# Substitutions in a minibinder against Gar1

The surface this binder covers is a patch of β-strands and their connecting loops on Gar1, an H/ACA RNA-protein complex protein from an unclassified Candidatus Bathyarchaeota archaeon. It mixes aromatic and aliphatic side chains with small polar groups and an aspartate. The binder has 94 residues and meets the patch mainly through its fourth helix, a loop and the start of its fifth helix.

Target sequence, possibly one domain of the protein: MVQFSKNPQKRLNKALRVNIRFCEGRRVLNRIGCVLHVSNTKNMILKAENIPRIGDQVANEKLKLVGTVFDVFGPTSSPYVAVKPNIQSPEQLVNHVLYAVPSKSGRRQRRKR

Starting binder: GPSPLERFRRAIENPDVPVSLFSAAAFVAEVRRRLRSSPELRREHRRLRREGLLEAFDTLLAAMSAGGLRPELFRPSPRTREGFARLFRVLERQ

In silico complex, binder last:
């Protein structure tokens, strides 16, 4: 058994896996909320409608990965979320909705408690 | 009862204790005011920005400028707590 790793193919497979899992209905993306603005550190700042976990991958409305949850802080009822972008122009996402992708490390079969 | 800065100190010392948004905002406003006159505070502030520890600081400043703060409870994240604690320590020396 021989394994080879190619970086460009891994990036394409990552994006396709998010779309495939959403279409199959096995994972439900968690709506975080709308981007309010971009911070001085270039992170996207949202007011959470649903609270994500730090480290969650983040997708836009077209299900494309756009960053990672960097921090969750502020009001206990509706905290702010800072998302570290992996795109060049995060300002384009202001007023758009972002979604958290469930973490693989935290996913368990529902048949077991 | 305790002042906004006193309530903020409690939240920094105990990560499970929420604090009013106004207490956190008061601390941030005081730091911003002191940045003008304290080279040591400016130096620590630059370090914290490079470490990604100022997101709550910047967010509170933006919210105060927009006039939209509400009487809500505020819970610092570990990063927020570290950043605020380091800034608070420099302020105490002033």
């Amino acid at each position: 058994m021989v394994q080879f790793s190619k970086n460009p193919q891994k990036r394409l497979n990552k994006a396709l896996r998010v779309n495939i899992r959403f279409c199959e209905g096995r994972r439900v993306l968690n709506r975080i909320g709308c981007v309010l603005h971009v911070s001085n550190t270039k992170n996207m700042i949202l007011k959470a409608e649903n609270i994500p976990r730090i480290g969650d991958q983040v997708a836009n409305e077209k299900l494309k990965l756009v960053g990672t949850v960097f921090d969750v802080f502020g009001p206990t009822s509706s905290p702010y979320v800072a998302v570290k972008p992996n795109i060049q122009s995060p300002e384009q996402l202001v007023n758009h909705v972002l979604y958290a992708v469930p973490s693989k490390s935290g996913r368990r079969q529902r048949r077991k408690r | 009862g305790p002042s906004p800065l006193e309530r903020f100190r409690r939240a920094i010392e105990n990560p499970d204790v929420p604090v009013s948004l106004f207490s956190a905002a008061a601390f941030v406003a005081e730091v911003r005011r002191r940045l003008r006159s304290s080279p040591e505070l400016r130096r620590e502030h630059r370090r914290l920005r490079r470490e990604g520890l100022l997101e709550a600081f910047d967010t509170l400043l933006a919210a105060m400028s927009a006039g939209g703060l509400r009487p809500e409870l505020f819970r610092p994240s570990p990063r927020t707590r570290e950043g605020f604690a380091r800034l608070f320590r420099v302020l105490e020396r002033q």

All structures and binding effects described here come from computation, not from measurement. In each round a script makes one substitution in the parent sequence, meaning the best design so far, and the variant is compared with that parent.

## Round 1: E55L

E55L, in helix 4, is predicted to destabilize the complex. Binder E55 hydrogen-bonds to target S39 and N43 while resting against N43, F73 and A82. Leucine offers a nonpolar surface but cannot accept hydrogen bonds, and the variant cannot be placed reliably on the target. The polar tip of glutamate probably matters here.

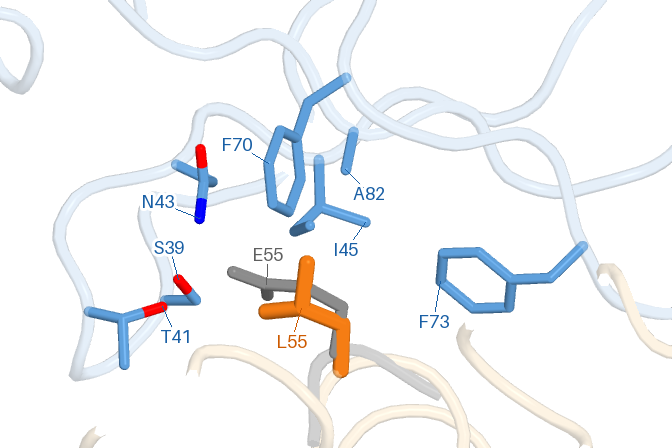
E55L near target S39, N43 and F73, with the old side chain in gray, the new one in orange and target residues in blue. The close-ups each come from a single predicted structure, whose polar contacts are dashed; the text counts only contacts that most of the models share.

## Round 2: F74Y

With F74Y in the loop, the binder is less likely to bind, by the model. Binder F74 lies against target G74, where the absence of a side chain lets a ring approach the backbone. Tyrosine adds only a hydroxyl, yet the binding arrangement becomes uncertain. That hydroxyl may lack room or a polar partner.

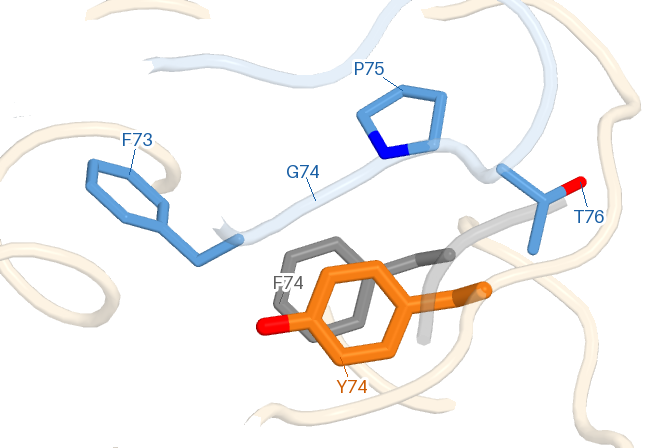
F74Y beside target F73, G74 and P75.

## Round 3: R79F

R79F, in helix 5, brings a large predicted loss. Binder R79 donates a hydrogen bond to the backbone of target F70 and leans against F70 and D71. A phenyl ring has neither that donor nor a positive charge to complement the aspartate, which may be why the model finds no dependable placement.

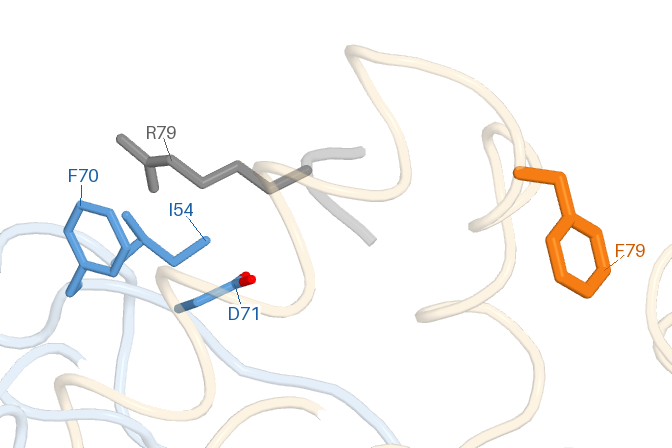
R79F near target I54, F70 and D71, with the variant laid onto the parent's pose.

## Round 4: S77A

The modelled interface deteriorates sharply with S77A. The hydroxyl of binder S77, in the loop, hydrogen-bonds to target D71. Alanine lacks just that hydroxyl, and the position of the whole binder falls into doubt. Such a large effect from so small a change suggests that this bond helps anchor the loop.

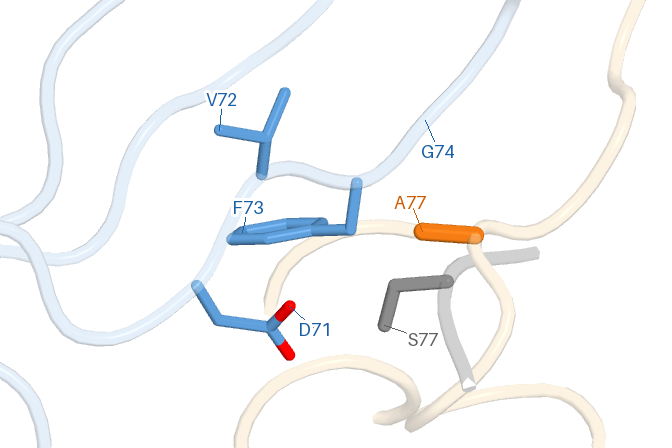
S77A beside target D71, V72 and F73.

## Round 5: P76A

P76A makes the binder much more likely to bind, by the model. Neither proline nor alanine at this loop position touches the target consistently, and the new contacts appear elsewhere. Binder E55 gains a hydrogen bond to target T41, binder E72 gains one to the backbone of target S77, and binder R75 settles against target V72.

Proline restricts backbone angles, so removing it may let the loop fit the surface better. P76A is carried forward.

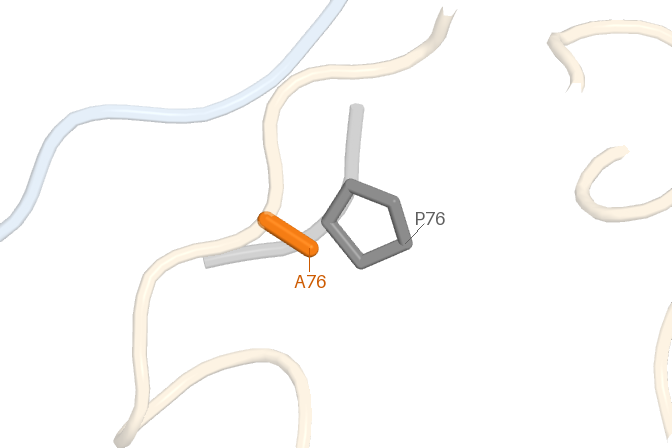
P76A, with no target residue close enough to be drawn.

## Round 6: F74L

The loop substitution F74L gives a predicted loss. Leucine at binder position 74 still rests against target G74, as phenylalanine does, so the contacts alone do not explain the result. A flat ring may cover this stretch of backbone better than a smaller, branched side chain.

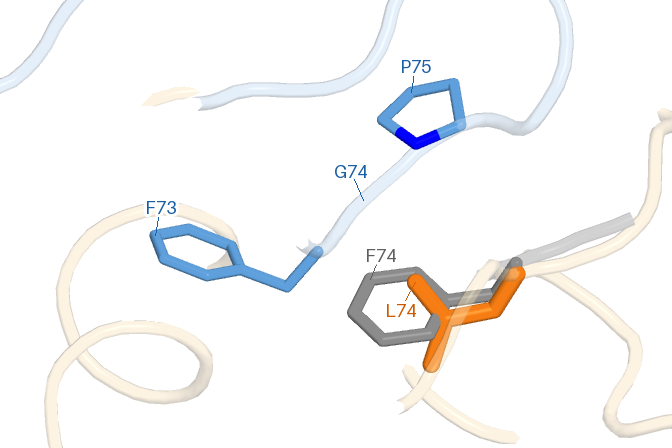
F74L next to target F73, G74 and P75.

## Round 7: R49T

R49T, in helix 3, is predicted to stabilize the complex. Both the old and new side chains only graze target N40 and T41. Elsewhere, binder E72 gains hydrogen bonds to the backbone and side chain of target T76, while binder E55 loses its packing against target F70 and binder R79 its packing against target D71.

The benefit seems indirect, and the local contacts offer no clear cause. R49T joins P76A in the parent sequence.

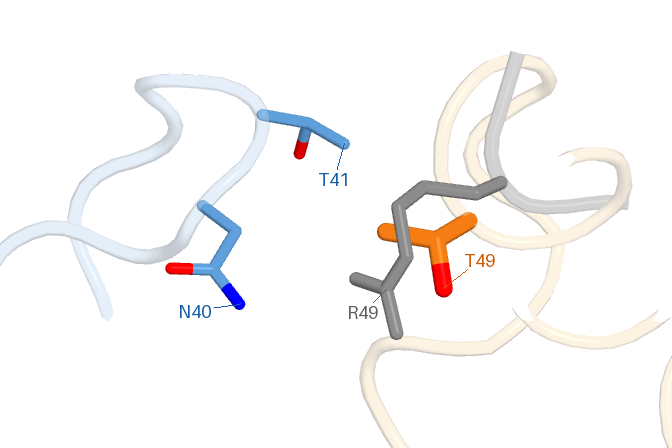
R49T near target N40 and T41.

## Round 8: A63L

The modelled interface improves with A63L, in helix 4. Binder A63 hardly reaches target Y80, whereas leucine nestles against both Y80 and target P75. Binder R79 also regains its packing against target D71. The longer nonpolar side chain probably fills space beside the tyrosine and proline rings that alanine leaves empty. The parent sequence now carries R49T+A63L+P76A.

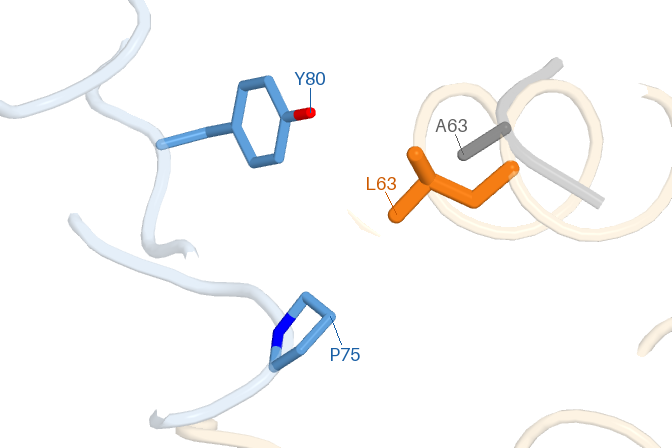
A63L beside target P75 and Y80.

## Round 9: F74S

F74S leaves the binder far less likely to bind, by the model. In the current parent sequence, binder F74 covers target P75 as well as G74. Serine is too small and polar to replace that surface, and no trustworthy arrangement emerges. Together with the tyrosine and leucine results, this suggests a preference for a fully nonpolar aromatic ring.

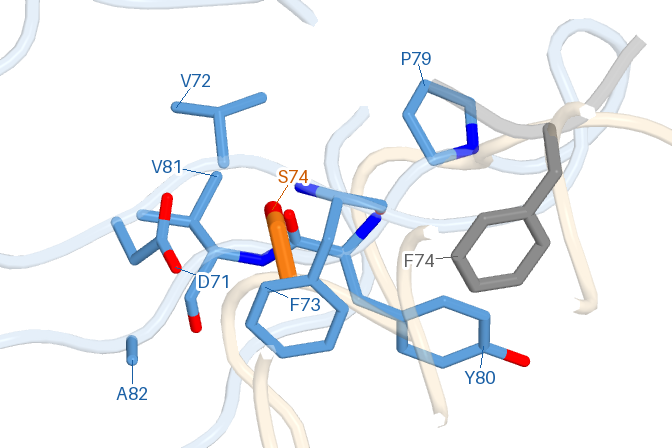
F74S with target V72, F73 and Y80 among the residues drawn, the variant laid onto the parent's pose.

## Round 10: R79T

R79T is predicted to destabilize the complex severely. Binder R79 spans the distance from helix 5 to the backbone of target F70, lying along F70 and D71. With threonine, the model cannot settle on how the binder sits. This side chain can donate a hydrogen bond, but it is uncharged and probably too short to replace arginine.

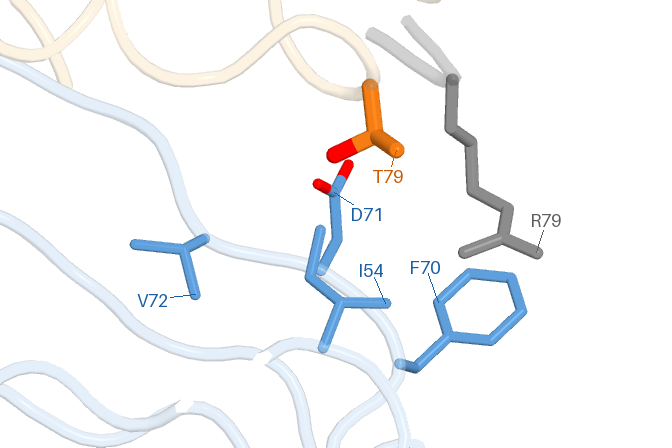
R79T near target F70, D71 and V72, with the variant laid onto the parent's pose.

## Round 11: R79E

A large predicted loss follows R79E. The hydrogen bond and packing that binder R79 supplies at target F70 and D71 disappear, and glutamate makes no lasting contact in their place. A carboxylate cannot donate to a backbone carbonyl, and it may also be repelled by D71.

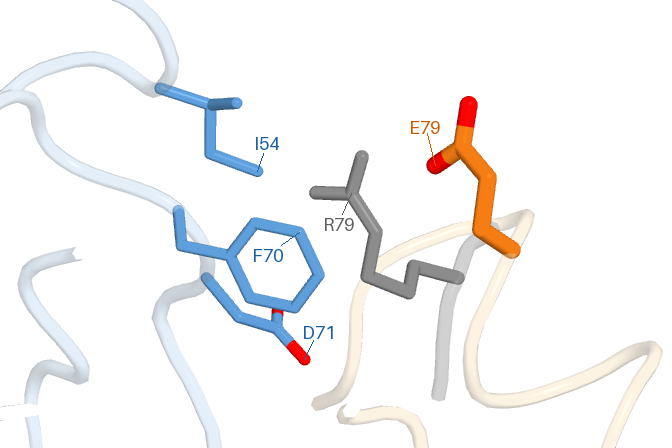
R79E with target I54, F70 and D71.

## Round 12: R79G

Under R79G the modelled interface deteriorates greatly. Glycine leaves binder position 79 without any regular contact with the target, where arginine engages F70 and D71. It may also loosen helix 5. Since glycine adds no bulk or charge, the earlier losses here need not come from clashes or repulsion: removing arginine appears to be enough.

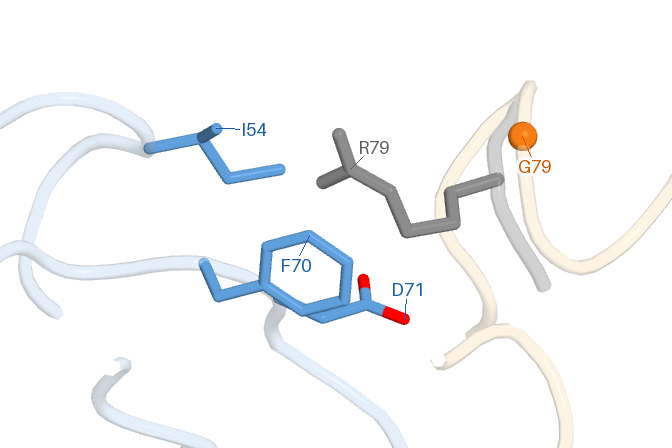
R79G with target I54, F70 and D71.

## Round 13: R79Y

With R79Y, the binder is much less likely to bind, by the model. In place of arginine's contacts with target F70 and D71, there is no reliably predicted arrangement to inspect. Tyrosine has both length and a hydrogen-bond donor, but its rigid, neutral ring is apparently a poor stand-in for a flexible, positively charged side chain.

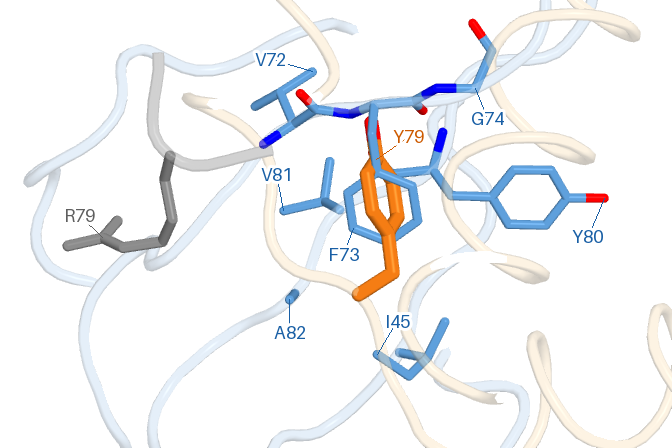
R79Y with target V72, F73 and Y80 among the residues drawn, the variant laid onto the parent's pose.

## Round 14: L63F

L63F, in helix 4, results in a predicted loss. Binder L63 fits against target P75 and Y80, but phenylalanine only brushes Y80. In the loop, the backbone of binder L73 also loses a hydrogen bond to target T76. Given the gain from alanine to leucine, this site seems to reward shape more than sheer size.

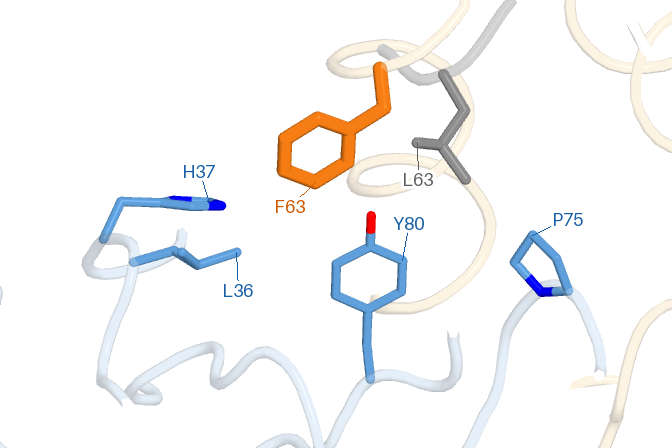
L63F near target H37, P75 and Y80.

## Round 15: T59Y

T59Y is predicted to destabilize the complex strongly. Binder T59, in helix 4, sits against target F73 and Y80. Tyrosine keeps those partners and adds target P75, but binder L21 loses P75, and binder L63 loses both P75 and Y80. The bulky ring probably crowds its neighbours off the surface, so a residue can gain contacts at the expense of the interface as a whole.

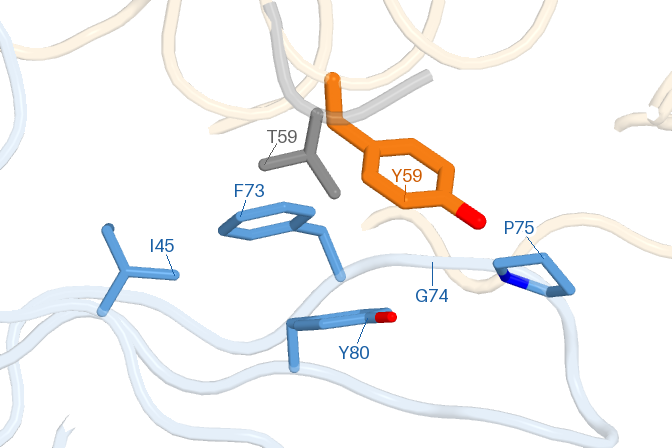
T59Y beside target F73, P75 and Y80.

## Round 16: A56R

The modelled interface deteriorates badly with A56R. The methyl group of binder A56, in helix 4, rests on target F73. With arginine there, the binder's placement is no longer convincing. A long, charged side chain probably cannot fit where the helix comes so close to the ring.

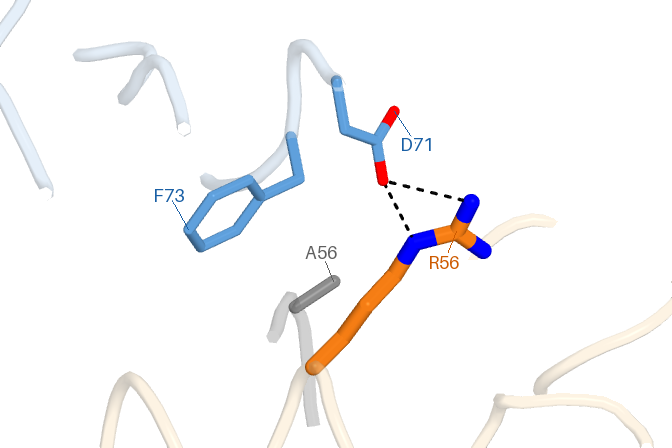
A56R near target D71 and F73.

## Round 17: R75Q

R75Q, in the loop, makes the binder less likely to bind, by the model. Binder R75 lies along target V72 and F73, and its backbone hydrogen-bonds to that of target G74. Glutamine preserves the backbone bond but gives up the packing. Arginine's length and flat guanidinium group therefore seem to contribute useful surface contact.

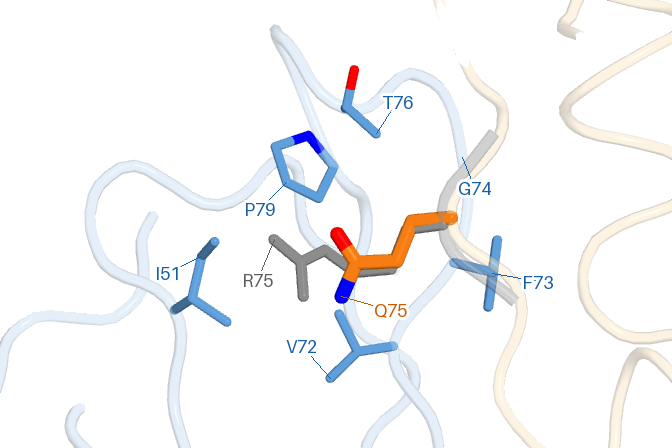
R75Q with target V72, F73 and G74.

## Round 18: T80S

T80S, in helix 5, produces a large predicted loss. In the parent sequence, binder T80 hydrogen-bonds to target D71. Serine retains a hydroxyl, yet only skims target D71 and F73. Threonine's extra methyl may hold the hydroxyl in the orientation that the bond needs.

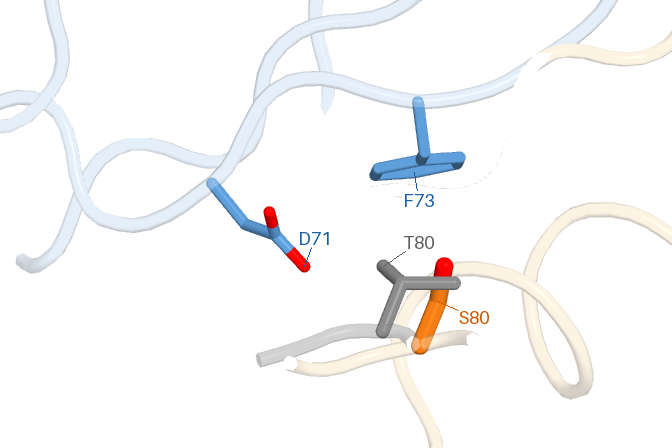
T80S beside target D71 and F73.

## Round 19: R79Q

R79Q is predicted to destabilize the complex substantially. The contacts of binder R79 with target F70 and D71 vanish, glutamine finds no consistent partner, and the binder shifts on the target. An amide can donate hydrogen bonds, so this result again suggests that arginine's reach and positive charge matter.

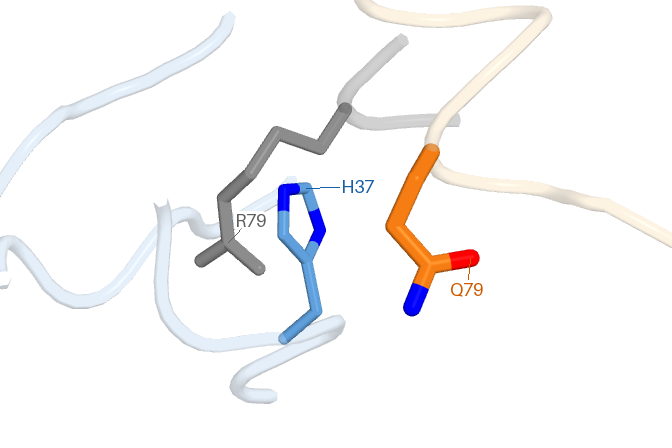
R79Q with target H37, the old binder laid onto the new pose.

## The resulting design

The best design overall is R49T+A63L+P76A. By the model, it is much more likely to bind than the starting binder, and its interface is predicted with confidence.

Final binder: GPSPLERFRRAIENPDVPVSLFSAAAFVAEVRRRLRSSPELRREHRRLTREGLLEAFDTLLALMSAGGLRPELFRASPRTREGFARLFRVLERQ

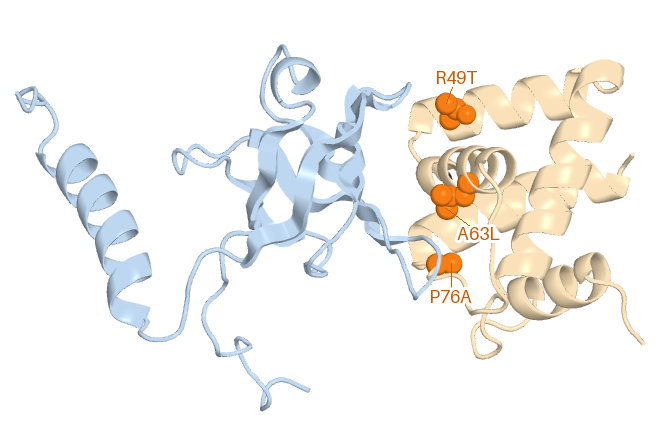
The whole final complex, with the target in pale blue, the binder in pale orange and the side chains that differ from the start as orange spheres.

## What this target wants from a binder

Around target F70 and D71, the predictions favor precisely placed hydrogen-bond donors. Binder S77 and T80 bond to the aspartate, and binder R79 reaches the F70 backbone. Every replacement tried at these positions brings a large predicted loss, even the conservative T80S. Toward target S39, T41 and N43, the favored residue is an acceptor, glutamate, at binder position 55.

Over target F73, P75 and Y80, the predictions favor side chains sized to the available space: alanine at binder position 56, threonine at 59 and leucine at 63. Binder L21 also touches P75, though it is never varied. The bulkier replacements A56R, T59Y and L63F are best avoided.

Along target V72 to S77, the predictions favor a closely fitted loop. Binder L73 and R75 pair backbone to backbone with target T76 and G74, and binder E72 hydrogen-bonds to target T76 and S77. Phenylalanine at binder position 74 and arginine at 75 supply the packing, and the alternatives tried there all bring predicted losses. Finally, the model prefers alanine to proline at binder position 76 and threonine to arginine at 49, although neither position makes substantial contact with the target.